# An antibody Fv against an archaeal DUF4145 domain-containing protein

Target, a DUF4145 domain-containing protein from Archaea: MISEREKVQIFLMEIQDIDDQINKQEHMRALRGMRALIEGLCKEICRINGFKIPENPKIPNLSGTLISNKIIDGHMKSWFDAFYSIANEAAHNVDSGNIIDPRPEMRNGVFNTTIEIGNLLILQLITKI

Starting Fv: VH: EVQLLESGGGLVQPGGSLRLSCAASGFTFGYYTMSWVRQAPGKGLEWVSAILRFDEDIYYADSVKGRFTISRDNSKNTLYLQMNSLRDEDTAVYYCAKGEGYFDDSELADWGQGTLVTVSS VL: DIQMTQSPSSLSASVGDRVTITCQASQDIDGYLNWYQQRPGKAPKLLIFEAFMLQTGVPSRFSGSGSGTDFTFTISSLQPEDIATYYCQQDWDARQTFGQGTKLEIK

Predicted structure:
Amino acid sequence: MISEREKVQIFLMEIQDIDDQINKQEHMRALRGMRALIEGLCKEICRINGFKIPENPKIPNLSGTLISNKIIDGHMKSWFDAFYSIANEAAHNVDSGNIIDPRPEMRNGVFNTTIEIGNLLILQLITKI
Amino acid sequence: EVQLLESGGGLVQPGGSLRLSCAASGFTFGYYTMSWVRQAPGKGLEWVSAILRFDEDIYYADSVKGRFTISRDNSKNTLYLQMNSLRDEDTAVYYCAKGEGYFDDSELADWGQGTLVTVSS
Amino acid sequence: DIQMTQSPSSLSASVGDRVTITCQASQDIDGYLNWYQQRPGKAPKLLIFEAFMLQTGVPSRFSGSGSGTDFTFTISSLQPEDIATYYCQQDWDARQTFGQGTKLEIK
């Protein structure tokens, strides 16, 4: 089976793939990738620490588990919840004719903050190995 | 190129057992969610079972829970479905499908050609 | 389990027509809704994921929209090769479910 160290390498590769998507201006794919990355990292942090994984393991529930166990603080939980809302609004806004592609400055801020959060979550996994 | 090839289908009597295999290539096998989906003749698609990335979670449809077991051997790039206590309503083409994207995503981007299981006296 | 209900069960349309298929979930699934095409005698093919995202290689005449419980799949200009049965599928829950399918025929 895949070792914990192998999982960390896969998460690092996935951050690089998301960064490549950002550089190629594939914004919607990057948002989807970021959401999935954060969810995967949160689940793995729960598993390696023995925390109960929520039955619906989406970012709001996972971040709730992590804040309750002091893995993240309230600022990071607020960001997770905001990011989840932004990522899910992409699907909704295309239907209504709205664009969920904010100004480049706002988009770059969302992407950079999410990448940094991914790196911090990977560090949490590394410290438990 | 992703390739999925199901095998092990055939004719079996009610109450019998059968093991399906799905040989996979073209991707890092244990990294992706793998699923079994079946289709009875002339009917729609019915999800059967999934094994999530890293083999950490396994799920079954209620109609097969307790009778079917999904597993995979990452060293052989092979997904399995052990089917026990087979019933007439299990007659279907069984598809192996690979999840797409990152992590726990379950959209089924790649499918095999299917293998037919017939449960009949 | 989350029930997925497609409408209509079947339809006929002419080449060039706009075709619309709907899918309703028994509970809020956000945008976790996928669409598949199954041509006669073939395995299903993913067309759309997360309600509106086109899979690589899928023609732009296909589109998806919706959120929550009500979803729509559209073919903007029907082509002869679009004869197929179309399925929606939710993956909000790990115990995925498909709609019953919509059989599309050319008049």
């Amino acid at each position: 089976m895949i070792s914990e160290r192998e999982k960390v390498q896969i998460f690092l590769m996935e951050i690089q793939d998301i960064d490549d998507q950002i550089n190629k201006q594939e914004h919607m794919r990057a948002l989807r990738g970021m959401r999935a990355l954060i969810e995967g990292l949160c689940k793995e942090i729960c598993r390696i620490n023995g925390f109960k994984i929520p039955e619906n393991p989406k970012i709001p529930n996972l971040s709730g588990t992590l804040i309750s166990n002091k893995i993240i603080d309230g600022h990071m939980k607020s960001w997770f919840d905001a990011f989840y809302s932004i990522a899910n609004e992409a699907a909704h806004n295309v239907d209504s004719g709205n664009i969920i592609d904010p100004r480049p400055e706002m988009r770059n801020g969302v992407f950079n903050t999410t990448i940094e959060i991914g790196n911090l979550l990977i560090l949490q996994l590394i410290t438990k190995i | 190129e992703v390739q999925l090839l199901e095998s092990g289908g055939g004719l079996v009597q009610p109450g019998g057992s059968l093991r399906l295999s799905c040989a996979a290539s073209g991707f890092t096998f244990g990294y992706y969610t793998m699923s079994w989906v079946r289709q009875a003749p002339g009917k729609g698609l019915e999800w059967v079972s999934a094994i999530l990335r890293f083999d950490e979670d396994i799920y079954y449809a209620d109609s097969v829970k307790g009778r079917f077991t999904i597993s995979r051997d990452n060293s052989k790039n092979t997904l399995y479905l052990q089917m026990n206590s087979l019933r007439d309503e299990d007659t279907a083409v069984y598809y192996c499908a690979k999840g797409e994207g990152y992590f726990d995503d379950s959209e089924l981007a790649d499918w095999g050609q299917g293998t037919l299981v017939t449960v009949s006296s | 389990d989350i029930q997925m209900t497609q409408s209509p069960s079947s339809l006929s349309a002419s080449v060039g027509d706009r075709v619309t298929i709907t899918c309703q979930a028994s509970q809020d699934i956000d945008g976790y809704l996928n669409w598949y095409q199954q041509r006669p005698g073939k395995a299903p093919k993913l067309l759309i994921f997360e309600a509106f995202m086109l899979q690589t290689g899928v023609p732009s005449r296909f589109s998806g929209s919706g959120s929550g419980t009500d979803f729509t799949f559209t073919i903007s200009s029907l082509q002869p090769e679009d004869i197929a049965t179309y399925y929606c599928q939710q993956d909000w829950d790990a115990r995925q479910t498909f709609g019953q399918g919509t059989k599309l025929e050319i008049k």

Nothing here was tested in an assay, and every structure and effect on binding is a model's prediction.

## CDR-H1 and CDR-H2

Round 1 tried H:F54L, and predicted binding was unchanged. (H: and L: mark the binder's heavy and light chains, target residues have no prefix, and numbering is sequential along each chain.) The phenylalanine, in CDR-H2, lay against I2, K7 and I10, and leucine reached the same residues. This patch seemed to accept a hydrophobic side chain with or without an aromatic ring. The starting Fv remained the best design so far.

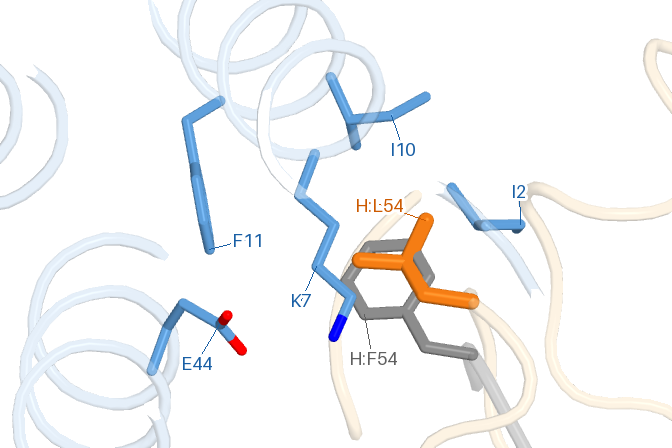
H:F54L near target I2, K7 and I10, with the old side chain in gray, the new one in orange and target residues in blue. Each close-up shows one of several predicted models, with close polar atoms joined by dashes; the description keeps to bonds found in a majority of the models.

Round 2 combined H:Y31F + H:R53Y + L:A51F and was predicted to be neutral. Without its hydroxyl, H:31 in CDR-H1 lost a hydrogen bond to E14 and rested against I2 and I10. H:53 traded a salt bridge with E14 for a hydrogen bond to K43, while K43 lost its salt bridges to H:D57 and H:D104. In CDR-L2, L:F51 leaned on A91 and H92, where alanine had only grazed A91. New packing may have offset the lost polar contacts. None of the swaps was kept.

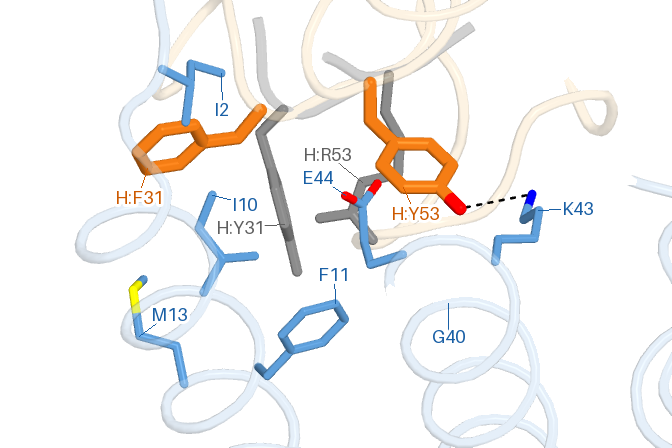
H:Y31F and H:R53Y, with target I2, I10, K43 and E44.

In round 3, H:R53S alone left predicted binding about the same. Serine made no lasting contact with the target, so the E14 salt bridge disappeared, as did the one from H:D57 to K43. Meanwhile H:Y31 found a hydrogen bond to E6, and H:Y102 and H:F103 settled against I10. The arginine therefore looked dispensable, perhaps because its neighbors could compensate, but the swap was not adopted.

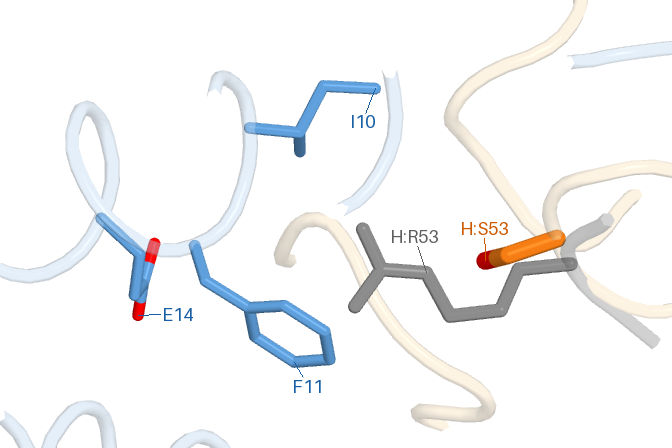
H:R53S beside target I10, F11 and E14.

## CDR-H3 and nearby light-chain positions

Round 4 introduced H:Y102R, which was predicted to bind better. The tyrosine in CDR-H3 had lain against E14 and D17, acidic residues on one face of a helix, without balancing their charge. Arginine formed salt bridges with both and also rested against I10. A long, positively charged side chain plausibly suited this mix of carboxylates and hydrophobic surface. Although L:D30 and L:F52 lost some contacts elsewhere, this became the best design so far.

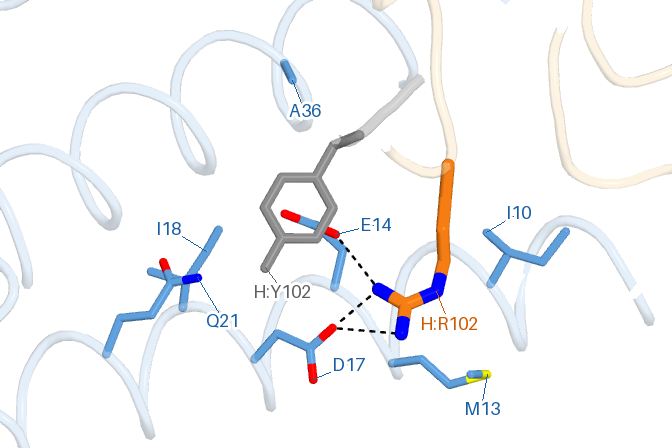
H:Y102R among target I10, M13, E14 and D17.

With H:E56G + H:D104Y in round 5, predicted binding was reduced. H:E56 in CDR-H2 had formed salt bridges with K7 and R47, despite sitting near the like charges of E4 and E44, and glycine held on to nothing. At H:104, tyrosine gave up the aspartate's salt bridge with K43 and lay against P57 and K58. H:D57 also lost its link to K43. Stripping acidic partners from this basic patch was a possible cause, but the cost could not be divided between the swaps. Both were dropped.

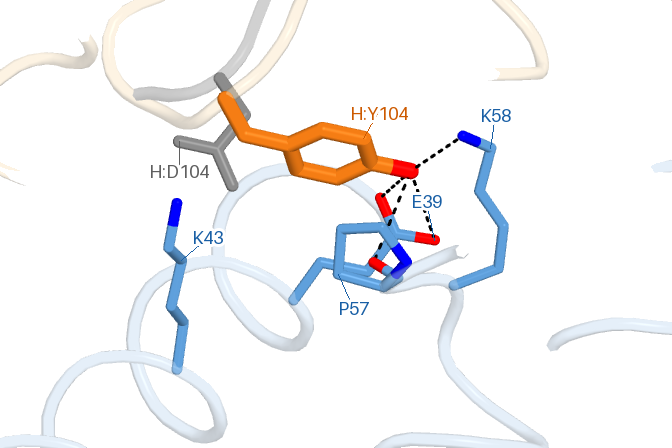
H:D104Y with target E39, K43, P57 and K58.

For round 6, the pair H:D104G + L:G31S was predicted to be neutral. Glycine removed the K43 salt bridge and put nothing in its place, while the serine in CDR-L1 only brushed A91 and H92. Unless the serine hid a loss, that salt bridge was not essential, which pointed to the tyrosine's bulk or the loss of H:E56 as the trouble in round 5. The round 4 design stayed in place.

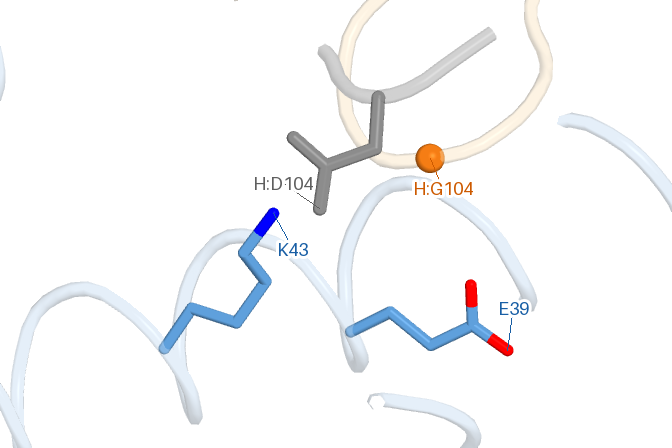
H:D104G near target E39 and K43.

Round 7 tested H:F103Y + L:D91V, and predicted binding was improved. H:F103 had touched I10, F11, E14 and A36, whereas tyrosine kept only A36. L:91, in CDR-L3, had no regular contact with the target as either aspartate or valine. Elsewhere, H:R102 drew against E14, and L:F49 and L:M53 against R29. The direct contacts did not explain the gain. An indirect adjustment of the loops was possible, but neither swap could be credited alone. Both joined H:Y102R in the best design so far.

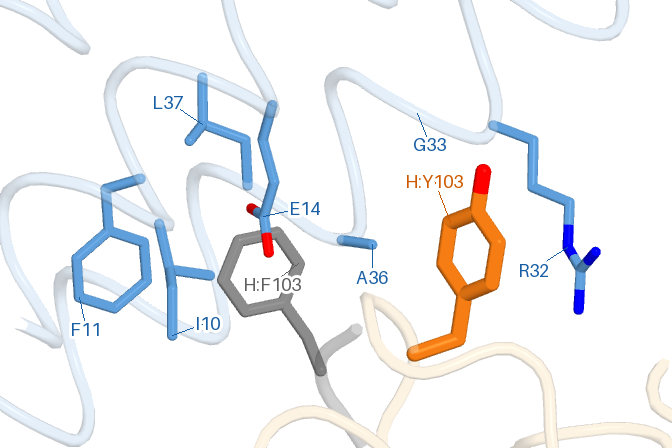
H:F103Y with target I10, F11, E14, R32 and A36.

## The light-chain loops and H:104

Round 8 paired L:G31T + L:D93S, giving a design expected to be a weaker binder. Threonine skimmed R35 and A91, where glycine had skimmed H92, and the serine in CDR-L3 came just within reach of N56, where aspartate had made no stable contact. L:D30 and L:Y32 gained hydrogen bonds to Y84 and E39, but L:E50 lost its packing with R32 and L:S67 with H92. These mixed changes offered no clear explanation, and the pair was discarded.

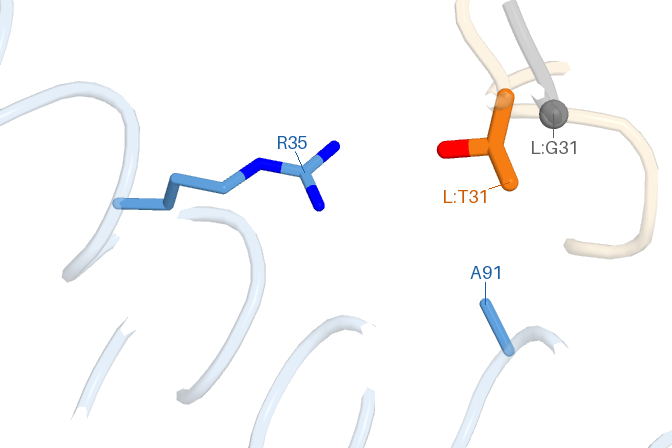
L:G31T beside target R35 and A91.

In round 9, H:D104Y + L:A94Y was predicted to be deleterious. H:Y104 again left K43, this time hydrogen bonding to N56 and K58 and lying against P57. L:94 in CDR-L3 stayed off the target before and after. H:R102 lost its salt bridge with D17, L:Y32 and L:F49 lost packing with R35 and R29, and H:D105 came close to the like-charged E39. Fitting the added rings may have disturbed more than the new hydrogen bonds repaid. The round 7 design was retained.

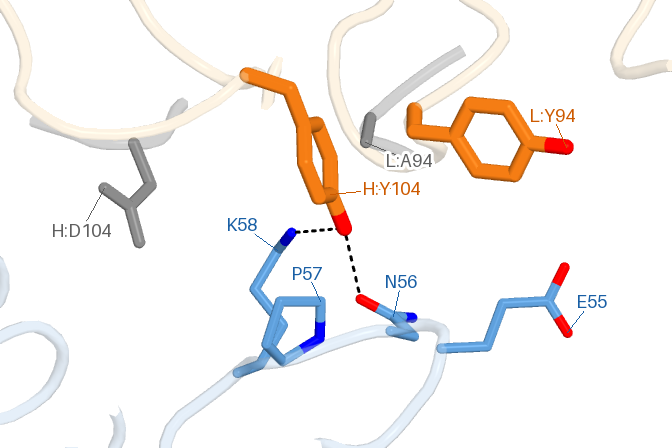
H:D104Y and L:A94Y near target N56, P57 and K58, with the old binder laid onto the new pose.

Round 10 brought together H:D104Y + L:D93S, and the design was predicted to bind far worse. Neither new side chain engaged the target consistently, the H:104 salt bridge with K43 was gone, and L:M53 slipped away from R29. Since glycine had been tolerated at H:104, the salt bridge alone seemed too little to account for so large a drop. Neither swap was carried forward.

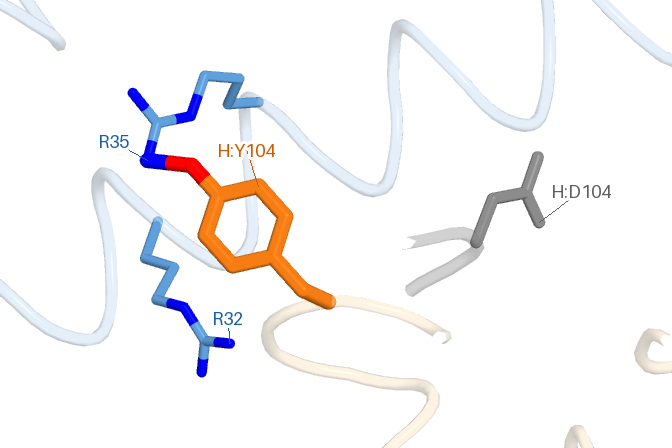
H:D104Y with target R32 and R35, the old binder laid onto the new pose.

## Around target R32 and the Y84 to V94 stretch

Round 11 made the swaps H:S106Y + H:E107D + L:D30E, and the result was expected to be a much stronger binder. H:106 had no persistent target contact as serine or tyrosine. The shorter H:D107 preserved the salt bridge with R32. In CDR-L1, L:D30 had hydrogen bonded to N88 and H92, while the longer glutamate bonded to Y84 and N88 and lay against Y84. In addition, H:Y103 gained a hydrogen bond to R32, and H:R102 shifted its packing from E14 to M13. Better-matched side-chain lengths or a better-supported CDR-H3 could have contributed, though no swap was isolated. All three entered the best design so far.

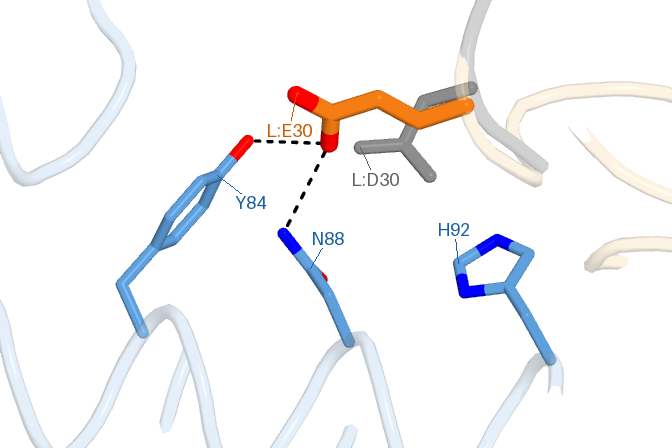
L:D30E with target Y84, N88 and H92.

Predicted binding was reduced in round 12 with H:G101A + H:D104Y + L:D93S. H:101 in CDR-H3 remained away from the target, and L:S93 just grazed N56. H:Y104 exchanged the K43 salt bridge for contact with E39, while H:R102 lost M13 and H:F54 lost E44. The tyrosine had found different partners, or none, in each design, suggesting that it lacked a suitable pocket. The swaps were set aside.

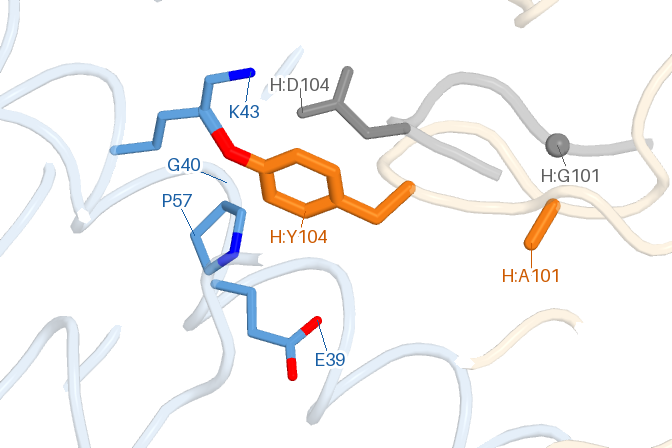
H:D104Y and H:G101A near target E39, G40, K43 and P57.

Round 13 applied H:E56T + H:D107E + L:F52L, which was predicted to be strongly deleterious. Threonine scarcely reached R47 and lost the glutamate's salt bridges with K7 and R47. H:E107 still paired with R32, and H:D105 joined it, but H:Y103 lost its hydrogen bond there. The leucine in CDR-L2 kept A91 and V94 and added H92. Losing H:E56 fitted round 5, although undoing one of the round 11 swaps may also have mattered. The round 11 design stood.

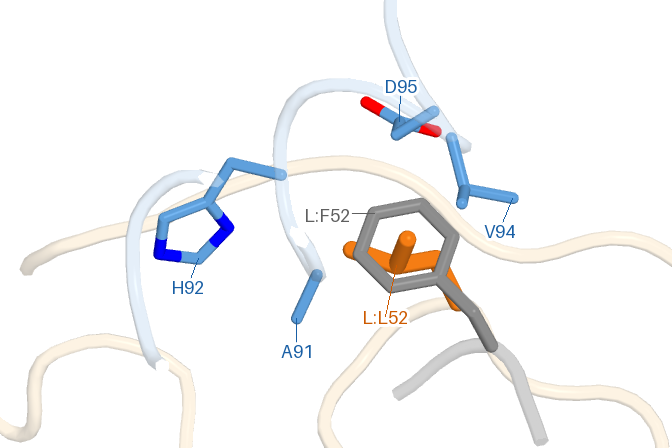
L:F52L against target A91, H92 and V94.

In round 14, the design carrying H:Y31M + H:E100D + L:F52Y was predicted to bind worse. Methionine kept contact with I10 but lost the tyrosine's hydrogen bond and packing with E6. In CDR-H3, H:D100 barely reached R32, with which the longer glutamate had formed a salt bridge. L:Y52 touched A91 and V94 as phenylalanine had, and H:D57 lost its pairing with K43. The missing polar contacts were a plausible cause, and these swaps were not kept.

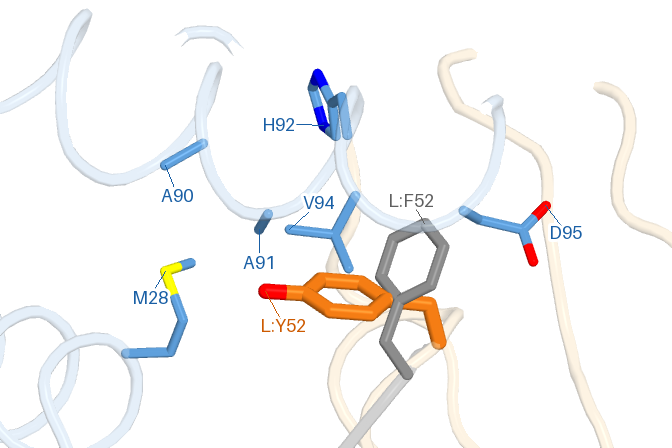
L:F52Y with target M28, A91 and V94.

## The whole interface

The best design overall came from round 11 and carried H:Y102R + H:F103Y + H:S106Y + H:E107D + L:D30E + L:D91V. It was predicted to bind far better than the starting Fv, with a confidently modelled interface.

Final Fv: VH: EVQLLESGGGLVQPGGSLRLSCAASGFTFGYYTMSWVRQAPGKGLEWVSAILRFDEDIYYADSVKGRFTISRDNSKNTLYLQMNSLRDEDTAVYYCAKGEGRYDDYDLADWGQGTLVTVSS VL: DIQMTQSPSSLSASVGDRVTITCQASQDIEGYLNWYQQRPGKAPKLLIFEAFMLQTGVPSRFSGSGSGTDFTFTISSLQPEDIATYYCQQVWDARQTFGQGTKLEIK

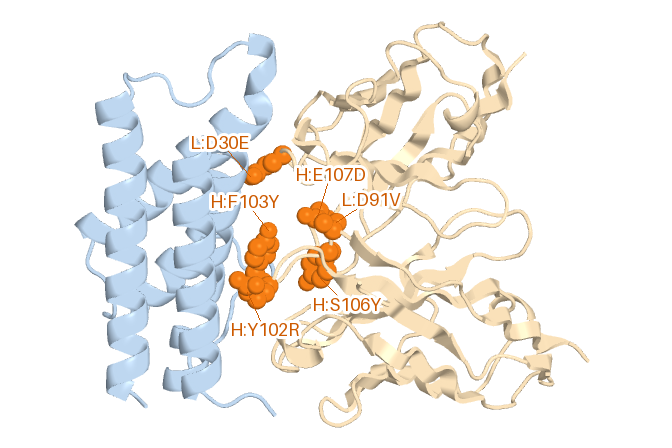
The final complex, with the target in pale blue, the binder in pale orange and side chains that differ from the start as orange spheres.

The predictions favored matching the target's charged patches. The clearest case was arginine at H:102, facing E14 and D17, the only gain traced to a single swap. Basic residues were met by acids: H:E56 at K7 and R47, H:D57 at K43 and R47, H:E100 and H:D107 at R32, and L:E50 at R35. H:Y103 at R32 and L:E30 at Y84 and N88 supplied hydrogen bonds, though both arrived in groups of swaps.

Hydrophobic and aromatic side chains carried the rest: H:Y31 and phenylalanine or leucine at H:54 around I10, L:F49 and L:M53 at R29, L:F52 at A91 and V94, L:Y32 at R35, and L:W92 at N56 and K58. The salt bridges from H:R53 and H:D104 appeared optional.

The predictions most consistently disfavored designs with tyrosine at H:104, serine at L:93, or a replacement for H:E56 or L:F52. These changes were never tested alone, so they are best treated as combinations to avoid, with individual blame uncertain.